The target was a BLUF domain-containing protein from Catalimonadaceae.

Target sequence: MLNDIYALSYISIALEEFDEPKLKALAQHAIQKNKRLDISGYLCFMHNMFFQYLEGSKTEVVDLMNEIEMDIRHQVINLIHFGSIKERKFLGWSMRYLDDGELSSIHLEDMLNWIFTSMQTEDIPLALLKEKVHIMVDQIKTLRGNKTIN

Starting minibinder sequence: RRERRERLEGVEVTIYEDDGRVKFVIRFPDGTIIELSIPLKPSDDPDVTYVVDASVVADNGEPVIKITRQLVRRRRRRRRR

The predicted pose of the binder on its target:
Amino acid sequence: MLNDIYALSYISIALEEFDEPKLKALAQHAIQKNKRLDISGYLCFMHNMFFQYLEGSKTEVVDLMNEIEMDIRHQVINLIHFGSIKERKFLGWSMRYLDDGELSSIHLEDMLNWIFTSMQTEDIPLALLKEKVHIMVDQIKTLRGNKTIN
Amino acid sequence: RRERRERLEGVEVTIYEDDGRVKFVIRFPDGTIIELSIPLKPSDDPDVTYVVDASVVADNGEPVIKITRQLVRRRRRRRRR
Repeated sequence: MLNDIYALSYISIALEEFDEPKLKALAQHAIQKNKRLDISGYLCFMHNMFFQYLEGSKTEVVDLMNEIEMDIRHQVINLIHFGSIKERKFLGWSMRYLDDGELSSIHLEDMLNWIFTSMQTEDIPLALLKEKVHIMVDQIKTLRGNKTIN
Repeated sequence: RRERRERLEGVEVTIYEDDGRVKFVIRFPDGTIIELSIPLKPSDDPDVTYVVDASVVADNGEPVIKITRQLVRRRRRRRRR
């Protein structure tokens, strides 16, 4: 009876240079593709890292994630399957690219740095990592004014 | 090639190597799955190597992935004179 909306997020390290025009072009391509696939979410890029959240049908989301993982322009280092969720969190965002200004306004820089640093240190606290990514999703949700489609 | 499975604090962790990386699949009781992928070689710099050993331990009642990563940057080696 419930629509099975599947959600996941990932963090990756860029393996080539991404300037703002290149990021916007990437985002425009993603918007067109995600609209066709009925996938919603957002994309962040900061300190040579991508953070992306995707929600939609499980088949489409998993297939898209497989394509993303095969893209040689970056290396995925963290993937979180939230599984089935009750409803979309970002309906109307076929793909919202969040620039540095938006990320700074909600203070996500420190959280992304924490996650990246944790993968380079001796200890990765699993429950805290899960909590941090959930907080990131919730914090980005606060940027929604209304249900605008980009 | 070789999987290691550990269970701690209700979390199940599978640890294996694939494609030059150490990979973790972490399954939480609520059904959340986290996959981590950490390079055996942290960069393409040929002068950097490392040894990675990974396990899951309890720290203050919480499961923690312990990664011992010794980054060995190639330095000028002492030469016998």

All structures and effects on binding described here were computed predictions, not measurements.

The first variant changed the binder's glutamate 35 to threonine and lysine 66 to arginine: predicted affinity stayed about as it was. Thr35 kept the backbone hydrogen bond to target Leu79 and removed a like charge near target Glu69, but lost packing on Leu79 and a hydrogen bond to target His81, perhaps an even trade. Arg66 preserved the salt bridge to target Asp123. The starting design remained the running best.

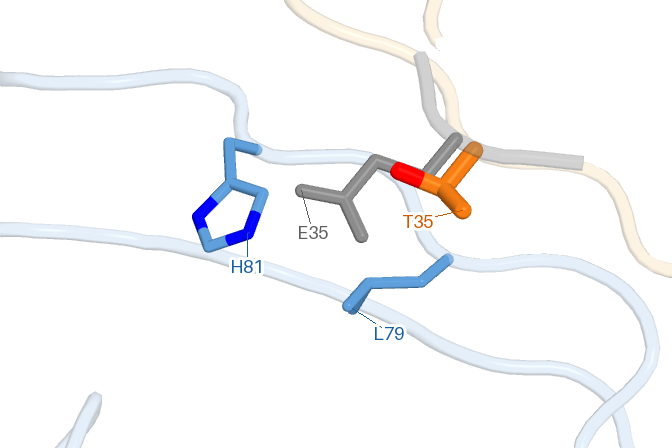
Glutamate 35 to threonine near target Leu79 and His81, with the old side chain gray, the new one orange and target residues blue. In every panel, a dashed line is a polar contact in that particular model; the discussion ignores those that don't recur across predictions.

Valine 64 to alanine with arginine 69 to tyrosine likely disfavored complex formation. Ala64 lost valine's packing against target Asp123 and Pro125, while Tyr69 gave up hydrogen bonds to the backbone of target Met119 and Gln120. Either loss could have accounted for the result.

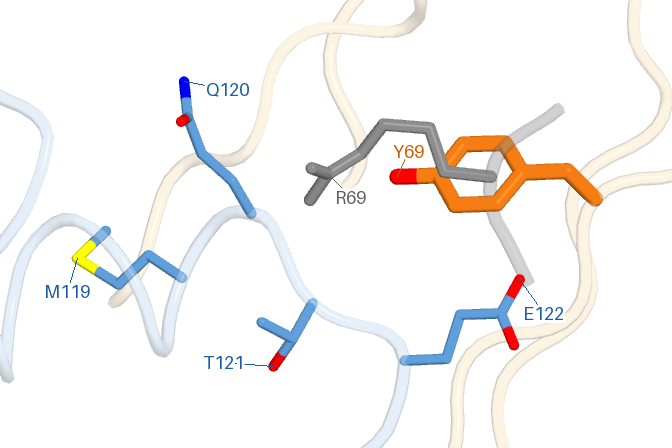
Arginine 69 to tyrosine, with target Met119 through Glu122.

Next came arginine 21 to glutamine and serine 37 to alanine. Predicted binding was essentially unaffected. Packing against target Gln75 and Ile77 faded, but Ala37 retained the main-chain hydrogen bond to Ile77, suggesting that strand pairing mattered more here than the side chains did.

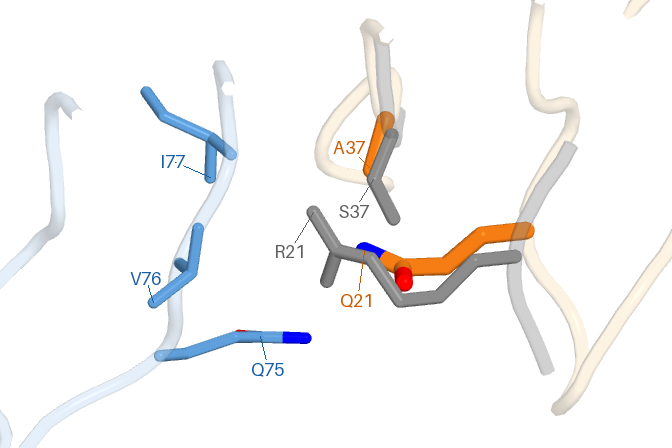
Serine 37 to alanine and arginine 21 to glutamine, with target Gln75, Val76 and Ile77.

Isoleucine 65 to leucine was paired with lysine 66 to arginine: predicted affinity improved greatly. Leu65 kept its backbone hydrogen bond to target Ile124 and its contact with target Leu126, and now also packed against Ile124. Arg66 maintained the salt bridge to target Asp123, although some neighboring packing was lost. Leucine branches farther from the backbone than isoleucine and may have fitted this hydrophobic patch better, but neither mutation was tested alone. Both entered the running best.

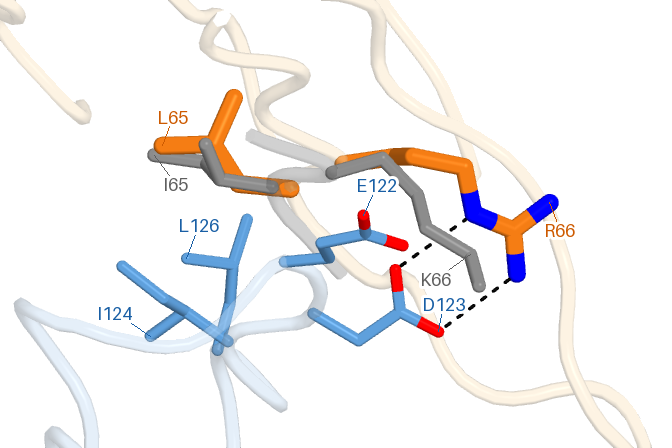
Isoleucine 65 to leucine and lysine 66 to arginine, with target Asp123, Ile124 and Leu126.

Threonine 32 to valine with arginine 76 to aspartate likely left complex formation unaffected. Valine, similar in shape to threonine, still rested against target Lys130, so the hydroxyl appeared dispensable. Binder position 76 lay in a loop and made no lasting target contact with either charge.

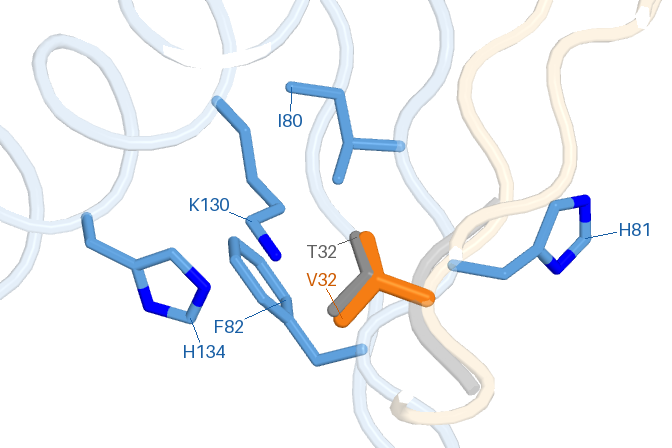
Threonine 32 to valine, with target Phe82, Lys130 and His134.

Threonine 32 to histidine and valine 64 to arginine were examined together. Modelled binding was diminished. Yet His32 added packing on target Phe82 and a hydrogen bond to target His134, and Arg64 gained a salt bridge to target Asp123. These contacts did not explain the decline, though new polar interactions do not always repay the cost of displacing water.

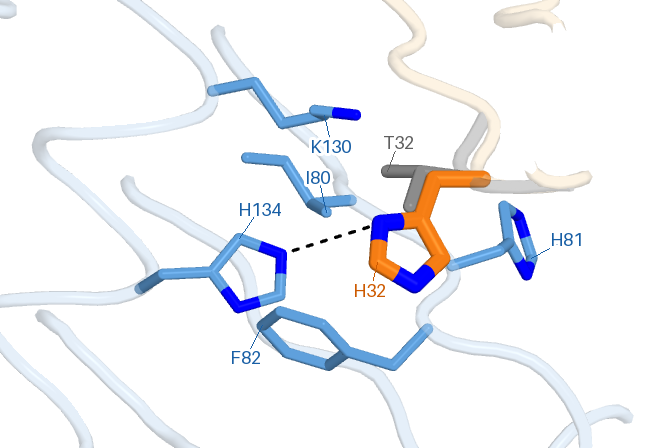
Threonine 32 to histidine, with target Phe82, Lys130 and His134.

Another variant changed leucine 36 to alanine and arginine 69 to threonine: predicted affinity weakened. Ala36 still touched target Met119 but no longer reached target Asn78 or Leu129. Thr69 lost arginine's hydrogen bonds to the target backbone at Met119, Gln120 and Thr121. Both replacements were probably too short to span these gaps.

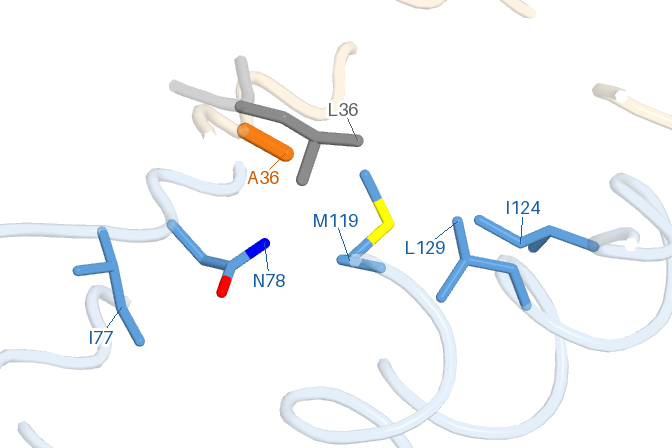
Leucine 36 to alanine, with target Asn78, Met119 and Leu129.

Threonine 32 to valine with valine 56 to leucine likely made little difference to complex formation. Val32 again lay against target Lys130. Leu56, on a strand outside the main interface, only grazed target Leu126, while binder Leu65 lost its packing on target Ile124. That contact alone therefore seemed unlikely to explain the earlier large gain.

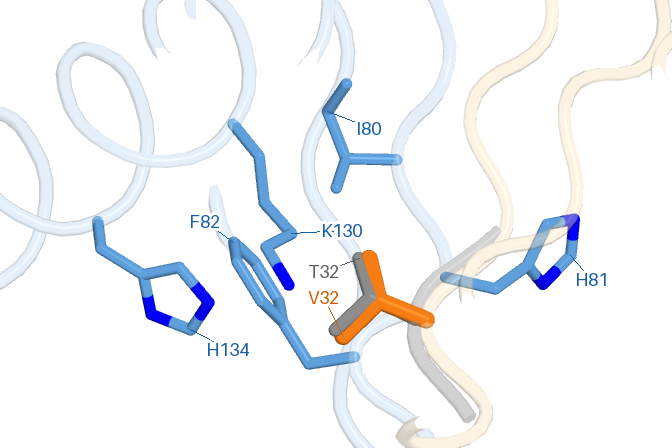
Threonine 32 to valine, with target Ile80 through Phe82, Lys130 and His134.

The next mutations examined were glutamate 35 to tyrosine and isoleucine 67 to aspartate. Predicted binding was greatly diminished. Both original residues had paired with the target backbone, at Leu79 and Glu122 respectively, but the variant could not be placed reliably, so its contacts were unknown. Aspartate generally suits strands poorly and may have disturbed the pairing, although the bulky tyrosine could also have contributed.

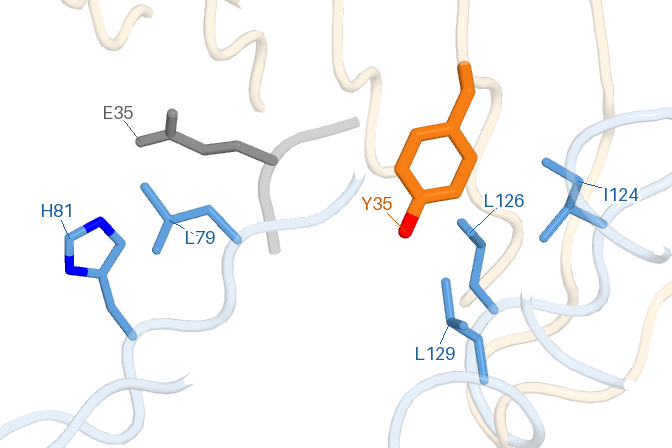
Glutamate 35 to tyrosine, overlaid on the earlier design's pose, with target Leu79 and His81.

Isoleucine 34 to leucine came with glutamate 35 to isoleucine: computed affinity improved. Leu34 kept contact with target Ile80 and Leu129 but not Lys130. Ile35 retained backbone pairing and packing with target Leu79, while shedding the hydrogen bond to target His81 and the negative charge near target Glu69. Unlike the earlier threonine, it removed that charge without sacrificing the packing, which may have helped, though Leu34's share could not be separated. Both mutations were carried forward.

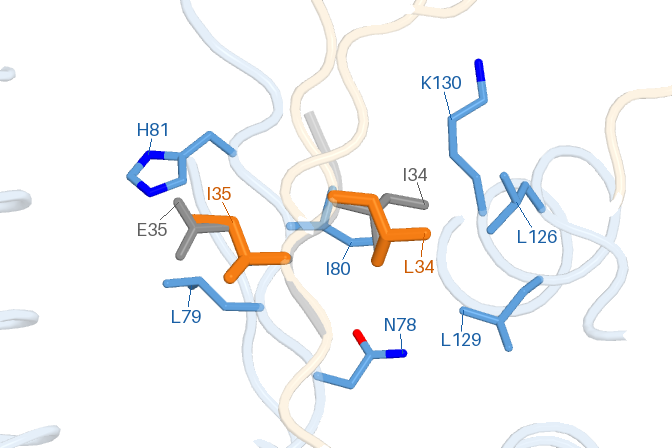
Isoleucine 34 to leucine and glutamate 35 to isoleucine, with target Leu79, Ile80, His81 and Leu129.

Phenylalanine 28 to methionine with leucine 36 to lysine was predicted to disfavor complex formation strongly. The ring of Phe28 had covered Leu126, Ala127 and Lys130 on a target helix, whereas Met28 reached only Leu126. Lys36 hydrogen-bonded to the backbone of target Met119, while binder Arg69 lost its bonds to target Met119 and Gln120. Placing a charge among hydrophobic side chains may have compounded the loss of the ring.

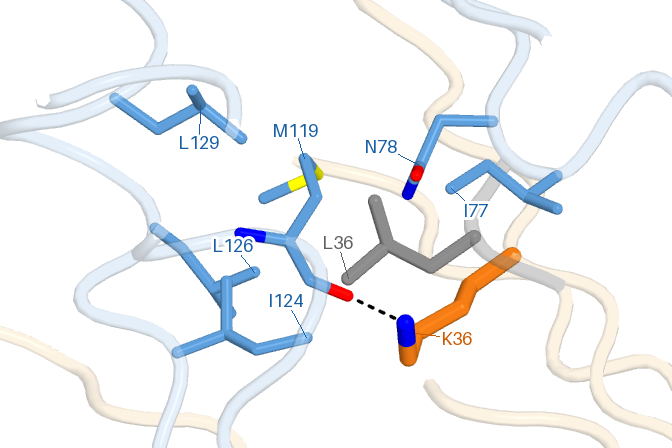
Leucine 36 to lysine, with target Asn78, Met119 and Ile124.

Glutamate 12 to aspartate and leucine 71 to phenylalanine were then examined. Predicted binding was enhanced. Neither strand position touched the target consistently before or after, so the contacts offered no explanation. An indirect effect on the binder's fold was possible, and both mutations joined the running best.

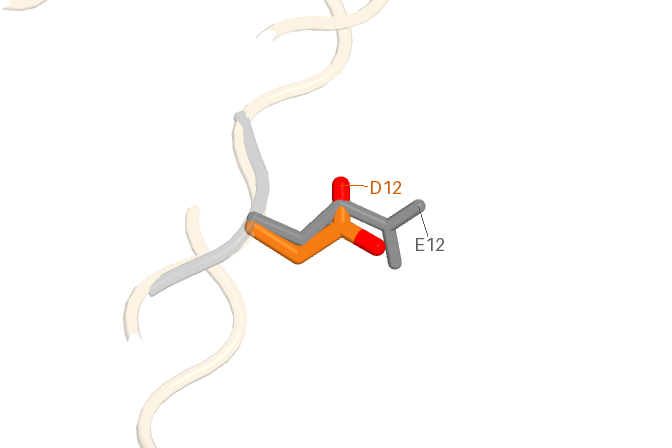
Glutamate 12 to aspartate, with no target residue near enough to be drawn.

Threonine 32 to valine was combined with leucine 65 to tyrosine: predicted affinity weakened sharply. No trustworthy arrangement of the complex emerged. Because Val32 had been tolerated in earlier variants, suspicion fell on Tyr65, whose large ring and hydroxyl may not have fitted where leucine had nestled against target Ile124 and Leu126.

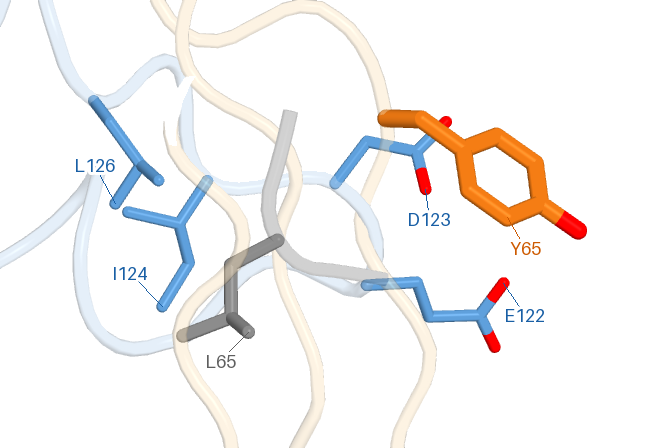
Leucine 65 to tyrosine, overlaid on the earlier design's pose, with target Ile124 and Leu126.

Threonine 14 to isoleucine with arginine 21 to isoleucine likely left complex formation much the same. Binder position 14 stayed out of the interface, and Ile21 only brushed target Gln75, against which arginine had packed. Binder Pro39 now met Gln75, and binder Lys23 formed a salt bridge with target Glu69, possibly in compensation.

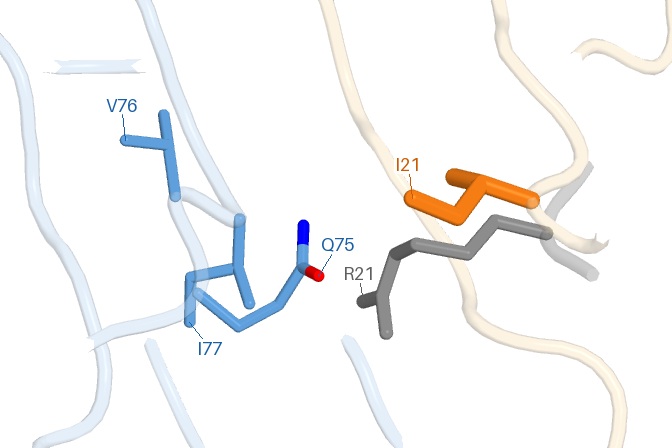
Arginine 21 to isoleucine, with target Gln75, Val76 and Ile77.

Arginine 21 to isoleucine was also examined with leucine 34 to methionine. Modelled binding was about unchanged. The same shifts appeared around target Gln75 and Glu69. Flexible Met34 kept its contacts with target Ile80 and Leu129 and extended to target Leu126 and Lys130, but this wider reach brought the variant no evident advantage.

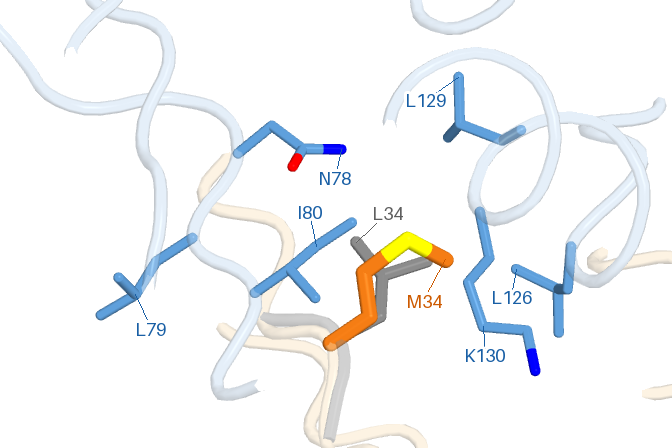
Leucine 34 to methionine, with target Ile80, Leu126, Leu129 and Lys130.

Phenylalanine 28 to leucine with threonine 32 to alanine likely hindered complex formation. Both new residues still touched target Lys130, but Leu28 lost the ring's contacts with target Leu126 and Ala127. As with methionine, this suggested that a broad aromatic face suited the helix, though position 28 was never changed alone.

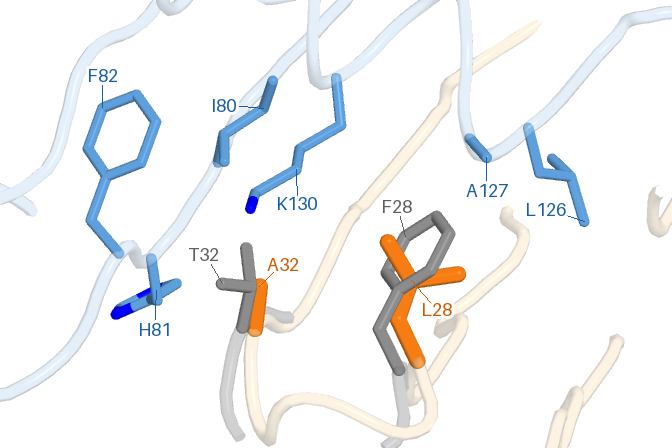
Phenylalanine 28 to leucine and threonine 32 to alanine, with target Leu126, Ala127 and Lys130.

Valine 64 to isoleucine accompanied arginine 66 to tyrosine: computed affinity fell steeply. Val64 had packed against target Asp123 and Arg66 had paired with its charge, but the variant's position on the target was too uncertain to read contacts from. Neutral tyrosine could not have kept the salt bridge, a plausible cause, although extra bulk at position 64 was not excluded.

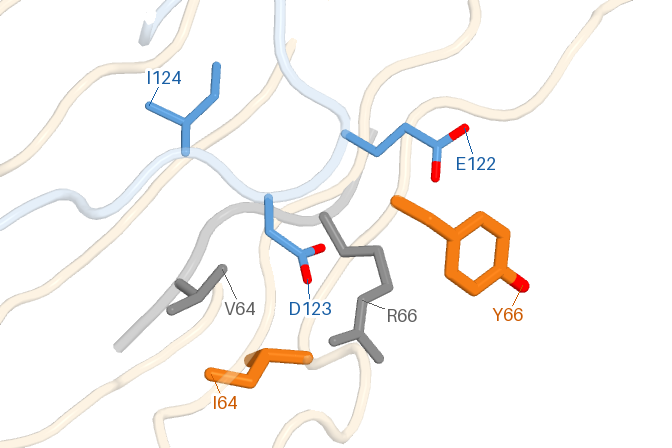
Valine 64 to isoleucine and arginine 66 to tyrosine, overlaid on the earlier design's pose, with target Glu122, Asp123 and Ile124.

Isoleucine 33 to tyrosine with arginine 69 to glutamine likely worked against complex formation. Tyr33 kept the backbone pairing with target His81 and added packing and further hydrogen bonding to it. Gln69, however, lost the hold on target Met119 through Thr121. Every variant replacing binder Arg69 had fared worse, suggesting that its reach and hydrogen bond donors mattered, although each carried another mutation.

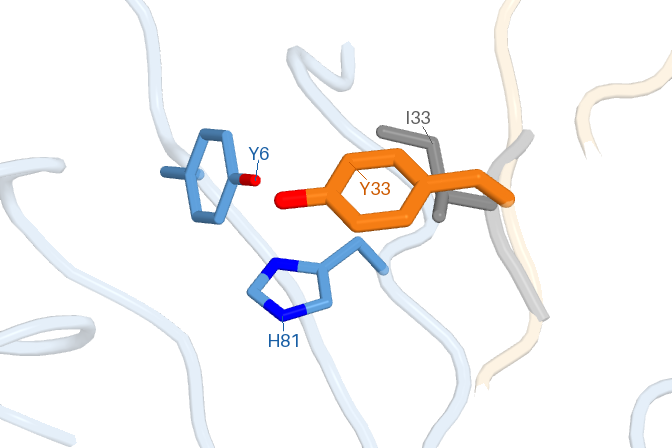
Isoleucine 33 to tyrosine, with target Tyr6 and His81.

Leucine 36 to glutamine and isoleucine 67 to methionine were examined together. Predicted binding was reduced. Gln36 hydrogen-bonded to target Asn78 and the backbone of target Ile77 and touched target Ile124, but lost leucine's packing on target Met119 and Leu129. Met67 kept isoleucine's contacts with target Glu122 and Ile124, so the polar residue at position 36 seemed the likelier cause.

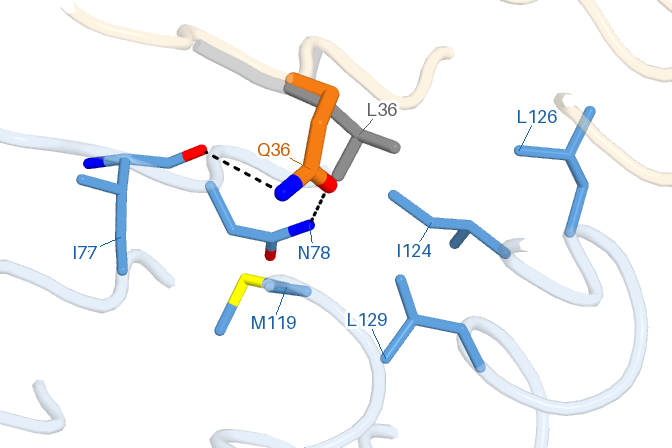
Leucine 36 to glutamine, with target Ile77, Asn78, Met119 and Leu129.

The best design overall carried glutamate 12 to aspartate, isoleucine 34 to leucine, glutamate 35 to isoleucine, isoleucine 65 to leucine, lysine 66 to arginine and leucine 71 to phenylalanine. Its predicted binding was far better than the starting design's, and its interface was modelled with confidence.

Final sequence: RRERRERLEGVDVTIYEDDGRVKFVIRFPDGTILILSIPLKPSDDPDVTYVVDASVVADNGEPVLRITRQFVRRRRRRRRR

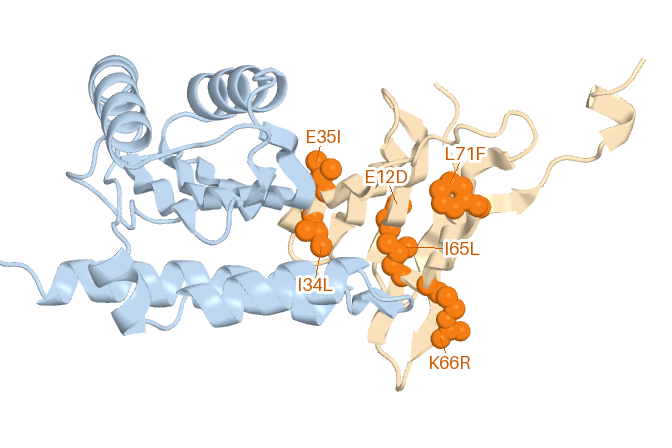
The whole final complex, with the target pale blue, the binder pale orange and side chains that differ from the start as orange spheres.

The predictions favored a binder that paired backbones with the target along two strands, binder residues 33 to 37 against target Ile77 to His81, and binder residues 65 to 67 against target Glu122 to Ile124. Around these, they favored hydrophobic side chains: Phe28 across the target helix, Leu34 and Leu36 toward target Leu129, uncharged Ile35 against target Leu79, and Leu65 against target Ile124 and Leu126. The preferred polar anchors were a positive charge at position 66 for target Asp123 and arginine at 69 for the target backbone from Met119 to Thr121. Binder Asp12 and Phe71 were favored as a pair without a visible reason, while binder positions 21 and 37 tolerated change and position 32 accepted valine.

Since mutations came in pairs, the cautions were inferences too. The predictions argued against small, polar or charged residues at binder position 36, loss of the ring at 28, replacement of valine at 64 or arginine at 69, tyrosine at 65 or 66, and aspartate at 67 together with tyrosine at 35. On the whole, they favored close hydrophobic fit and intact anchors over additional polar contacts.